The target is a zinc finger CHC2-type domain-containing protein from Betaproteobacteria.

Target sequence: MNTARFERSTLPDPVAYFNREGLRLVGRGRWRSVVCPFHDDARPSLRVNVDTGAYKCMACGAKGGDVLAFHRQRHGLSFVQAARDLGAMA

Starting nanobody (VHH), numbered sequentially along the chain: DVQLVESGGGLVQPGGSLRLSCAASGDTFSRLIMGWYRQAPGKQRELVATIPGGGGGNYADSVKGRFTISRDNAKNTVYLQMNSLRPEDTAVYYCNAIRYDYGGSKLSYWGQGTLVTVSS

Structure prediction before any mutation:
């Protein structure tokens, strides 16, 4: 049984994370656009918040509140696996 | 490479139900973002639903509340339960799988499609 605990404050900065994941952020300001990784489309339909990591795809409806949710959904990981990948488990 | 085989299409009356299946092979299934798309005659292929490996379906507005995407990672299979079918749901339905490496390169795979006809 894993006894480590999740620590949100250790999640990576969203811009650094999205760049690491190979996402090409388009635009300026808090909300940027990228080609959605959650459906097969070339249009930049995913809106991402560079302060919080929140995201919403205007085409397929994929959404989440932070980079952990994004990482989990994109790579098919459990909560604990994604949190470890992102350095958020103590 | 990923191979995808759809099944379950057919003729059904309006208001009826069908369950589509798509068997995937050639990769670790839990890493695949699975999806269903459809193409009606004379129209562009459109998104119906997606489900990443961790679960949680996403749906086009036109099918919300009527269609349910699900996956069985032990069987390497994704499903589309289609309820309350309407004539406008008539289309060829395609299974899709998306795989990312950790460097962000996308690989996308498509099945051959299965025909769903909704008609009286």
């Amino acid at each position: 049984m894993n006894t480590a605990r999740f620590e949100r404050s250790t999640l990576p900065d969203p811009v650094a994370y999205f760049n690491r994941e190979g996402l090409r952020l388009v635009g300026r300001g808090r909300w940027r656009s990228v080609v959605c990784p959650f459906h097969d489309d070339a249009r930049p339909s995913l809106r991402v918040n560079v302060d919080t990591g929140a995201y919403k795809c205007m085409a397929c409806g994929a959404k989440g509140g932070d980079v952990l949710a994004f990482h989990r959904q994109r790579h098919g990981l459990s909560f604990v696996q994604a949190a470890r990948d992102l350095g958020a488990m103590a | 490479d990923v191979q995808l085989v759809e099944s379950g299409g057919g003729l059904v009356q309006p208001g009826g139900s069908l369950r589509l299946s798509c068997a995937a092979s050639g990769d670790t299934f839990s890493r695949l973002i699975m999806g269903w798309y459809r193409q009606a005659p004379g129209k562009q292929r459109e998104l119906v639903a997606t489900i990443p490996g961790g679960g949680g379906g996403n749906y086009a507005d036109s099918v919300k509340g009527r269609f349910t995407i699900s996956r069985d990672n032990a069987k390497n299979t994704v499903y589309l339960q289609m309820n309350s079918l309407r004539p406008e749901d008539t289309a060829v339905y395609y299974c899709n799988a998306i795989r990312y490496d950790y460097g962000g390169s996308k690989l996308s795979y498509w099945g051959q499609g299965t025909l769903v006809t909704v008609s009286s």

All structures and binding changes described here come from a computational model's assessment of predicted interfaces, not from measurement.

## Round 1: position 104

The first mutation is G to V at position 104, in the binder's CDR3, where the glycine only grazes the target's E21 and R74. Predicted affinity is about the same, and the starting design remains the baseline.

The valine finds no stable contact, and the binder's Y102 stops packing against the target's H75. Position 104 probably lies at the rim of the interface, where a hydrophobic side chain has little to bury itself against.

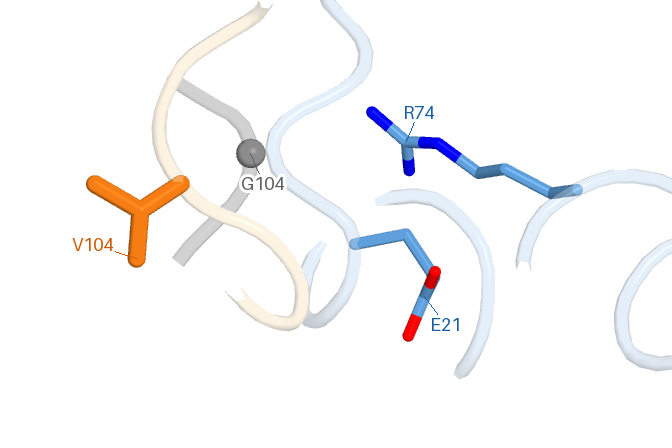
G to V at binder position 104 near target E21 and R74, with the old side chain in gray, the new one in orange and target residues in blue. Here and below, any dashes link polar atoms that lie close in one sampled model; the text follows the consensus of the predictions, so the two can differ.

## Round 2: position 53

In CDR2, the glycine at position 53 lies just within reach of the target's G76. With G to A at position 53, the design ranks level with the baseline, which stays as it is.

The backbones of binder A53 and G54 now hydrogen bond to the backbone of target Q73, and binder P52 packs against target F38. In exchange, binder I33 loses target R74 and binder Y102 loses target H75. The methyl group seems to be accommodated by a small rearrangement whose gains and losses cancel.

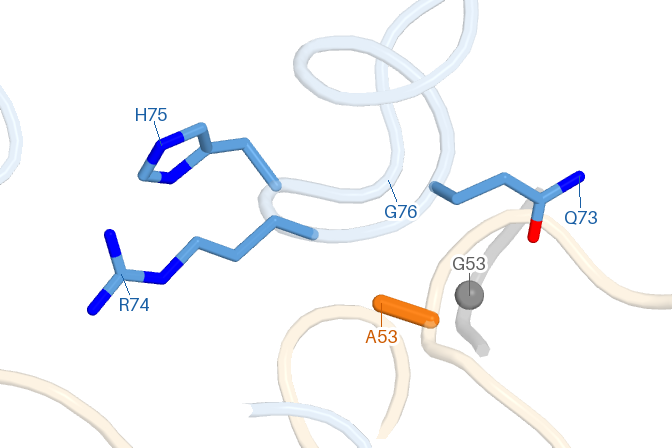
G to A at binder position 53, with target Q73, R74, H75 and G76.

## Round 3: position 102

The mutation Y to S at position 102 removes a CDR3 ring that rests against the target's H71 and H75. By the model, the design is about as likely to bind as before, and the mutation is not kept.

The serine has no lasting contact with the target. Elsewhere, binder K106 gains a hydrogen bond to the backbone of target D41, while binder I33 slips off target R74. Although the tyrosine looks well placed, its packing appears to add little in this design, or to be easily compensated.

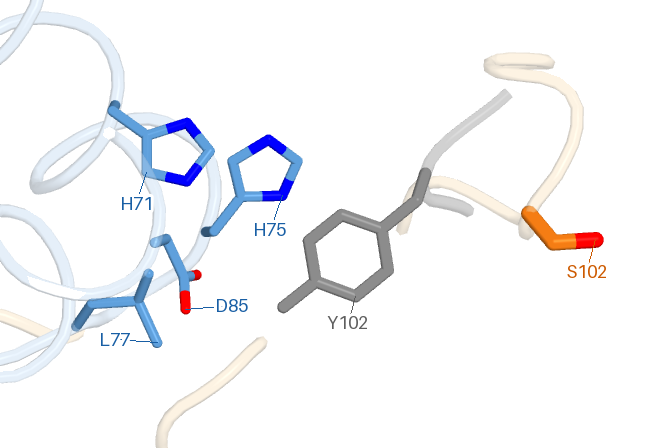
Y to S at binder position 102, with target H71, H75, L77 and D85.

## Round 4: position 54

Next comes G to E at position 54, replacing another CDR2 glycine that only brushes the target's G76. The predicted effect is strongly positive, and this design becomes the baseline.

The glutamate packs against target R72, G76 and L77 and forms a salt bridge with R72. In CDR1, binder R31 also gains a hydrogen bond to the backbone of target H75. The likely reason for the gain is that a side chain now covers surface, at the end of a target helix, that glycine left unused. The charge pairing may help, but this round cannot separate it from the packing.

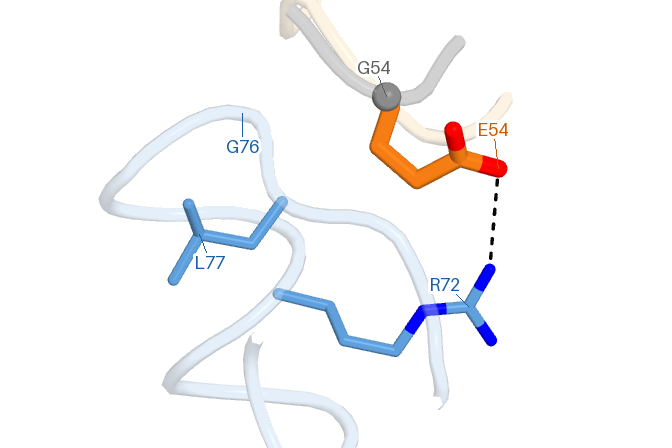
G to E at binder position 54, with target R72, G76 and L77.

## Round 5: position 104

On the baseline carrying E54, the mutation is G to A at position 104, where the glycine makes only marginal contact with target E21 and R74. The ranking hardly moves, and the glycine stays.

The alanine does pack against target E21. A methyl group beside a flexible, charged side chain probably buries too little surface to matter.

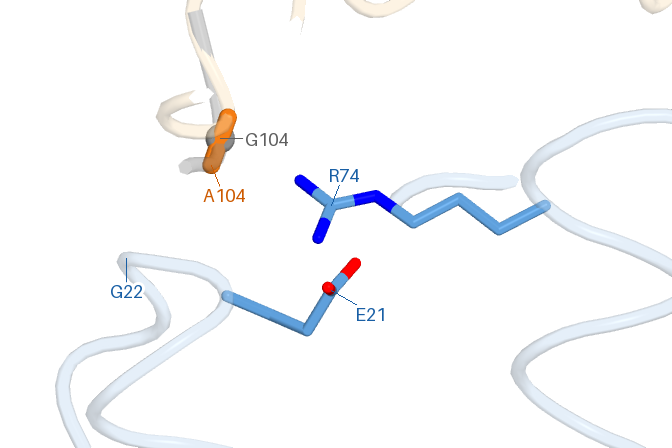
G to A at binder position 104, with target E21, G22 and R74.

## Round 6: position 53

The mutation G to Q at position 53 puts a long polar side chain where the glycine lightly touches target G76. Predicted affinity is far lower, and the mutation is dropped.

The model can no longer place the binder on the target with confidence, so there are no reliable new contacts to read. One plausible explanation is that this part of CDR2 has room for a methyl group but hardly more.

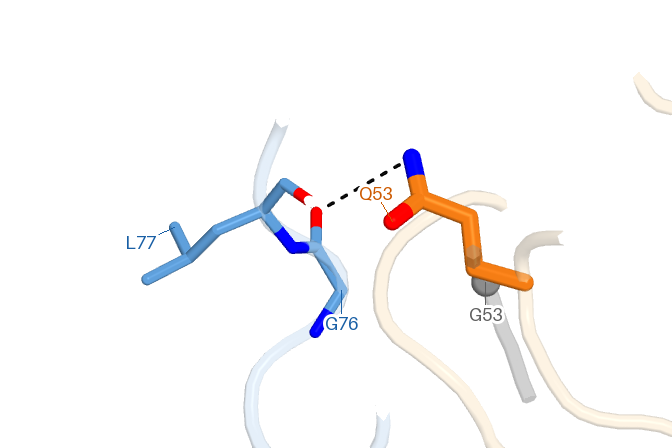
G to Q at binder position 53, with target G76 and L77.

## Round 7: positions 96 and 102

Two CDR3 mutations arrive together, N to I at position 96 and Y to R at position 102. The asparagine is at the edge of contact with target D40. The tyrosine packs against target H71 and H75 and, in the current baseline, hydrogen bonds to target D85. The pair ranks lower, and neither is carried forward.

The isoleucine packs against D40, the arginine settles on no partner despite the nearby D85, and binder R31 loses its bond to the backbone of target H75. A hydrocarbon beside a carboxylate could be costly, as could the lost tyrosine contacts, though serine was tolerated at 102 in the starting design. The loss cannot be assigned to either mutation alone.

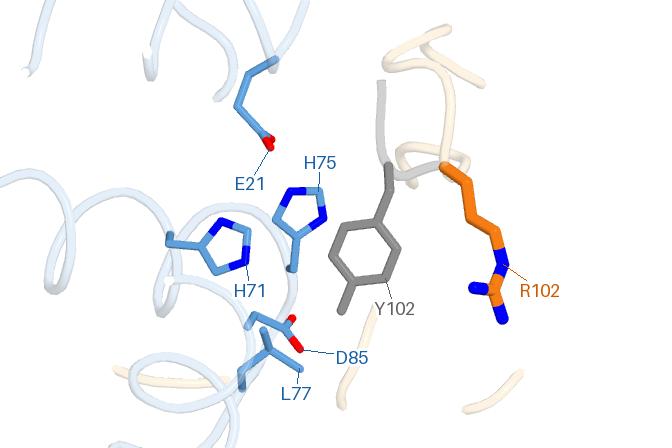
Y to R at binder position 102, with target E21, H71, H75, L77 and D85.

## Round 8: position 53

With G to S at position 53, a small polar residue replaces the glycine that skims target G76. The model finds this design less likely to bind, so the baseline holds.

The serine makes the same faint contact as the glycine, and the contacts do not explain the decline. Its hydroxyl may be crowded or lack a partner. Alanine was tolerated here, but that was before E54 was in place next door.

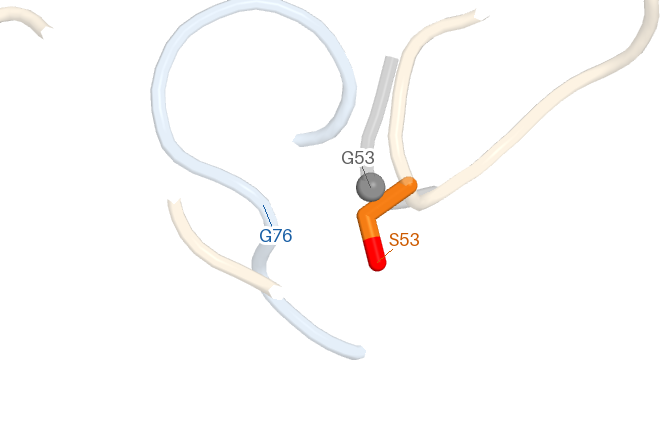
G to S at binder position 53, with target G76.

## Round 9: position 31

The binder's R31, in CDR1, hydrogen bonds to the backbone of target H75. For R to S at position 31, the predicted effect is negative, and the arginine is retained.

The serine only grazes target H75 and G76, and the hydrogen bond is gone. Backbone carbonyls at the end of a helix are often free to accept a donor, and arginine probably has the reach to supply one where serine falls short.

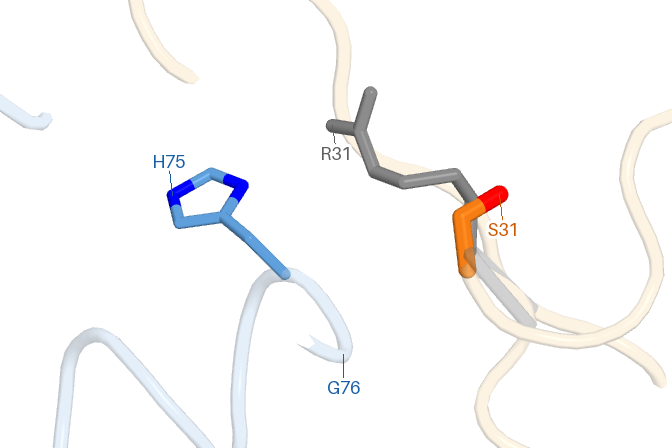
R to S at binder position 31, with target H75 and G76.

## Round 10: position 59

The mutation Y to F at position 59 removes the hydroxyl from a CDR2 residue whose backbone hydrogen bonds to the backbone of target C60. Predicted affinity is essentially unchanged, and the baseline keeps its tyrosine.

The phenylalanine makes the same bond. Because the contact runs through the main chain, the hydroxyl presumably has no part in it.

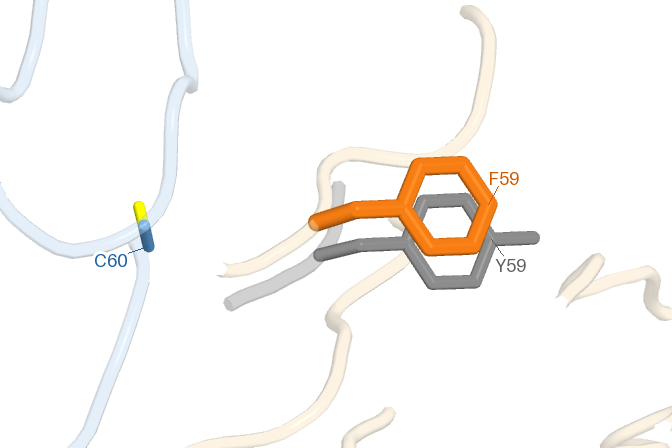
Y to F at binder position 59, with target C60.

## Round 11: position 104

This round tries G to Q at position 104, the glycine on the fringe of target E21 and R74. The design ranks about the same as the baseline and does not replace it.

The glutamine merely brushes target R20 and E21. Binder K106 gains a hydrogen bond to the backbone of target H39, while binder R31 loses its bond to target H75. Small, branched and long polar side chains have now proved equally neutral at 104, which suggests a position facing mostly solvent.

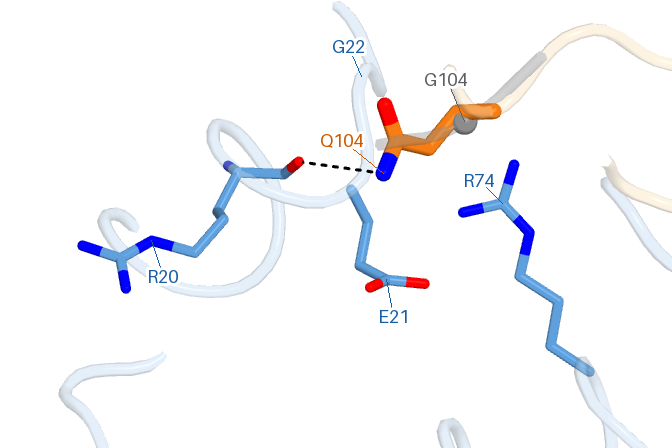
G to Q at binder position 104, with target R20, E21, G22 and R74.

## Round 12: position 53

An aromatic ring replaces the glycine that barely reaches target G76 in G to Y at position 53. By the model, the design is much less likely to bind, and it is set aside.

The tyrosine packs against G76, but contacts fail across the interface. Binder R31 loses its bond to target H75, binder I33 leaves target R74, and binder Y59 loses its backbone bond to target C60. The ring probably wedges the two proteins apart, in keeping with the limited room suggested by glutamine and serine.

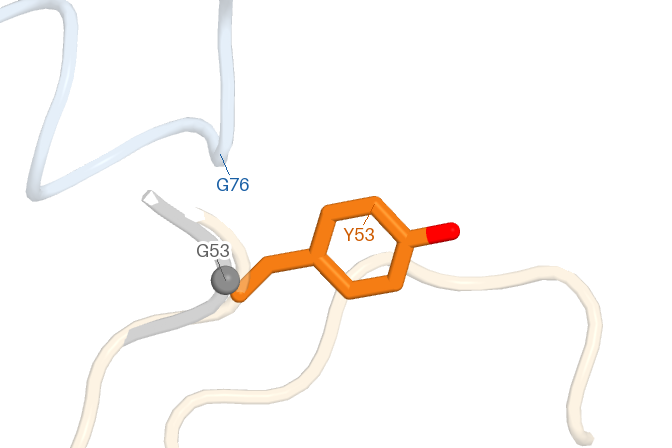
G to Y at binder position 53, with target G76.

## Round 13: position 31

The mutation R to V at position 31 replaces the arginine that bonds to the backbone of target H75. The design ranks lower, leaving the baseline unchanged.

The valine makes only slight contact with H75 and has no side-chain donor. Since a short polar residue and a short hydrophobic one both fall behind, the position seems to need length combined with hydrogen bonding.

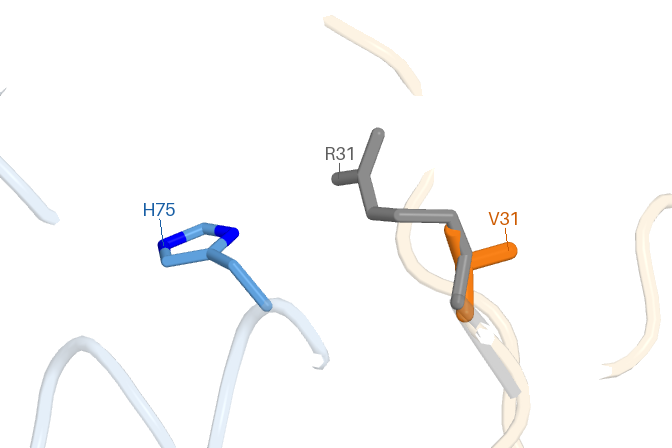
R to V at binder position 31, with target H75.

## Round 14: position 100

In CDR3, the binder's Y100 packs against target P37 and R74 and hydrogen bonds to the backbone of P37. With R in its place, the mutation Y to R at position 100 gives a much lower predicted affinity and is not adopted.

No dependable binding arrangement emerges. A flat ring suits both a proline and the long side of an arginine, and a flexible cation probably cannot reproduce that fit. Repulsion from target R74 may add to the cost.

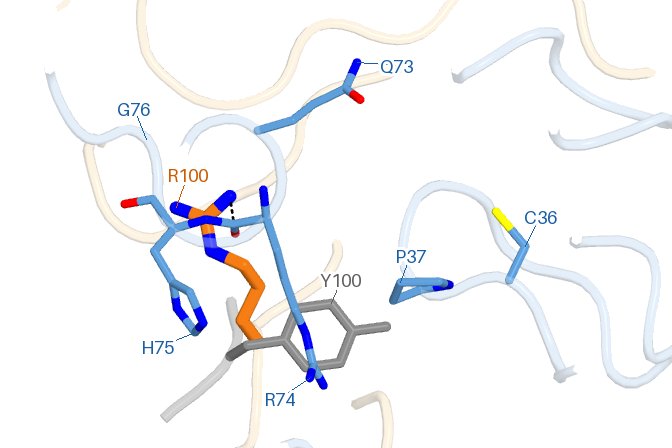
Y to R at binder position 100, with target C36, P37, Q73, R74, H75 and G76.

## Round 15: position 100

The opposite charge is tested by Y to E at position 100, again removing the ring that lies against target P37 and R74. The predicted effect is strongly negative, so the tyrosine remains.

Once more the model is unsure how the proteins would meet. Glutamate could in principle pair with target R74, yet it also fares very poorly. That points to the loss of aromatic packing, more than the sign of the charge, as the likely problem.

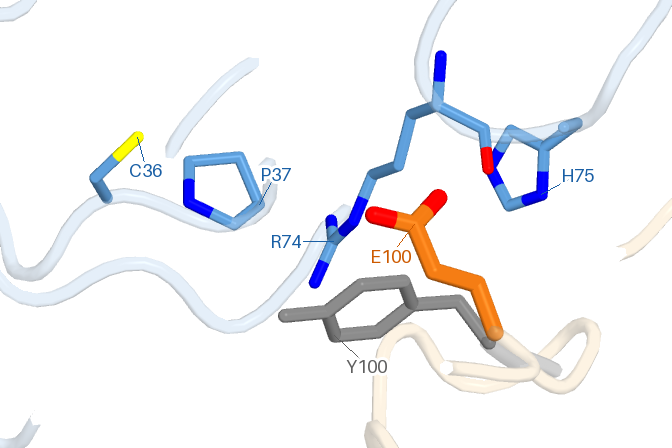
Y to E at binder position 100, with the variant laid onto the earlier design's pose beside target C36, P37, R74 and H75.

## Round 16: position 58

The mutation N to P at position 58 changes a CDR2 residue that packs against G61 and A62, in a strand of the target. This design ranks far lower, and the asparagine stays.

The predicted complex is too uncertain to show new contacts. Proline restricts the backbone and lacks an amide hydrogen, so it may distort the stretch of binder that runs alongside target C60 to A62. The damage could be to the nanobody's own structure as much as to the interface.

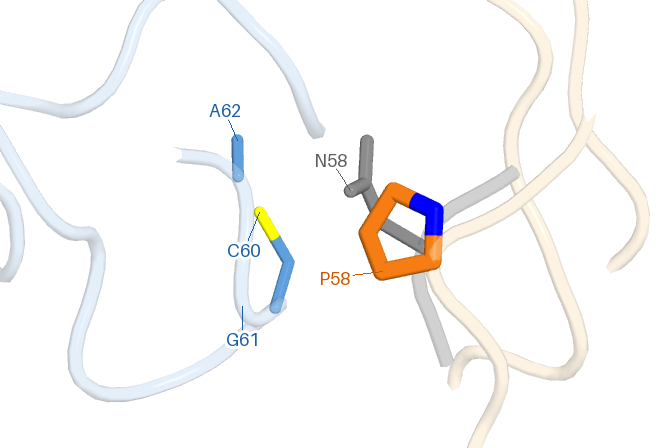
N to P at binder position 58, with target C60, G61 and A62.

## Round 17: positions 54 and 59

This round combines E to T at position 54 with Y to L at position 59. The glutamate packs against target R72, G76 and L77 and makes a salt bridge with R72, while the tyrosine has its backbone bond to target C60. Predicted affinity is higher, and the design with both mutations becomes the baseline.

The threonine still packs against R72 and G76, without the salt bridge or the L77 contact. The leucine only grazes C60, and binder N58 no longer packs against target A62. These thinner contacts do not explain the gain, and neither mutation can take the credit alone. The result does suggest that covering R72 and G76 matters more at position 54 than carrying a negative charge.

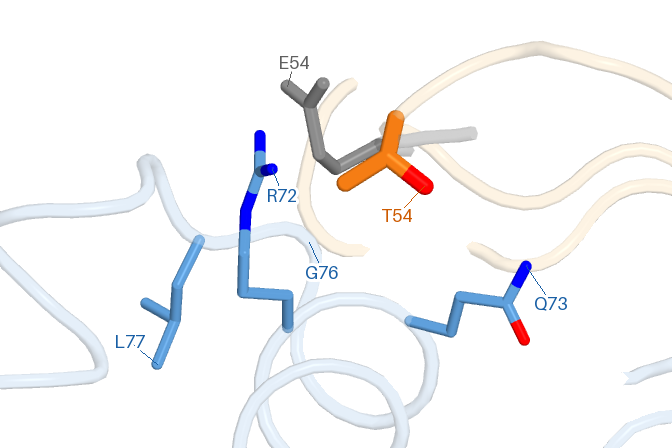
E to T at binder position 54, with target R72, Q73, G76 and L77.

## Round 18: position 100

On the baseline with T54 and L59, the mutation is Y to W at position 100, where the tyrosine packs against target P37 and R74 and bonds to the P37 backbone. The design is more likely to bind, by the model, and it becomes the baseline.

The tryptophan preserves these contacts and also reaches target L23. Its larger ring probably buries more hydrophobic surface while still offering a hydrogen bond donor. This fits the poor showing of both charged replacements.

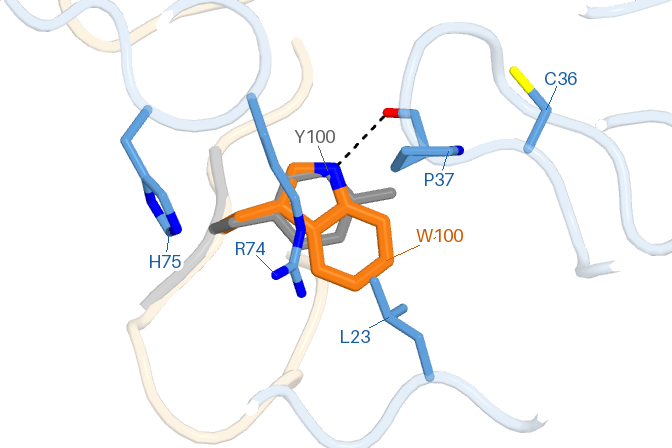
Y to W at binder position 100, with target L23, C36, P37, R74 and H75.

## What the predictions favor

The best design overall carries G to T at position 54, Y to L at position 59 and Y to W at position 100. It ranks far higher than the starting design, and its interface is predicted with confidence.

Final sequence: DVQLVESGGGLVQPGGSLRLSCAASGDTFSRLIMGWYRQAPGKQRELVATIPGTGGGNLADSVKGRFTISRDNAKNTVYLQMNSLRPEDTAVYYCNAIRWDYGGSKLSYWGQGTLVTVSS

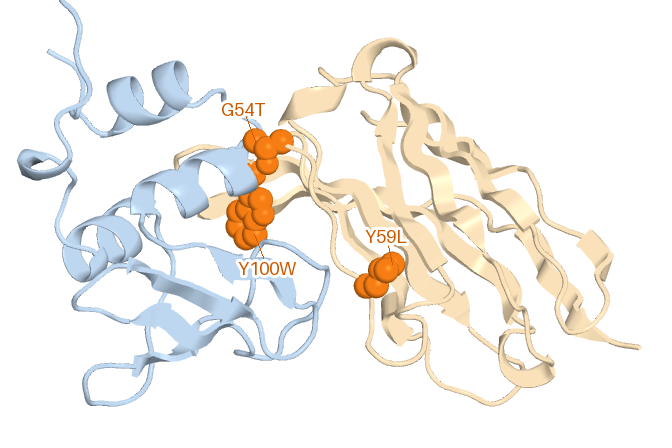
The whole final complex, with the target in pale blue, the binder in pale orange and the side chains that differ from the start as orange spheres.

The predictions favor a large aromatic with a hydrogen bond donor at binder position 100, lying against target L23, P37 and R74. At position 54 they favor a side chain that covers target R72 and G76, and it need not be charged. At position 31 they favor arginine, a long donor that reaches the backbone of target H75.

The rest of the modelled interface centers on the target loop from F38 to D40. Target D40 takes a salt bridge from binder K106 and hydrogen bonds from binder S108, W110 and, through its backbone, Y37. Binder I33 packs against target F38, and binder L47, T50 and I98 against target H39. These binder positions were never varied, so their importance is inferred from the structure alone.

Binder position 104 is indifferent to the residues tried, position 59 does not need its tyrosine, and the evidence at position 102 is mixed. The predictions argue against a charged residue at 100, a short side chain at 31, proline at 58 and anything larger than alanine at 53, where glycine is the safest choice.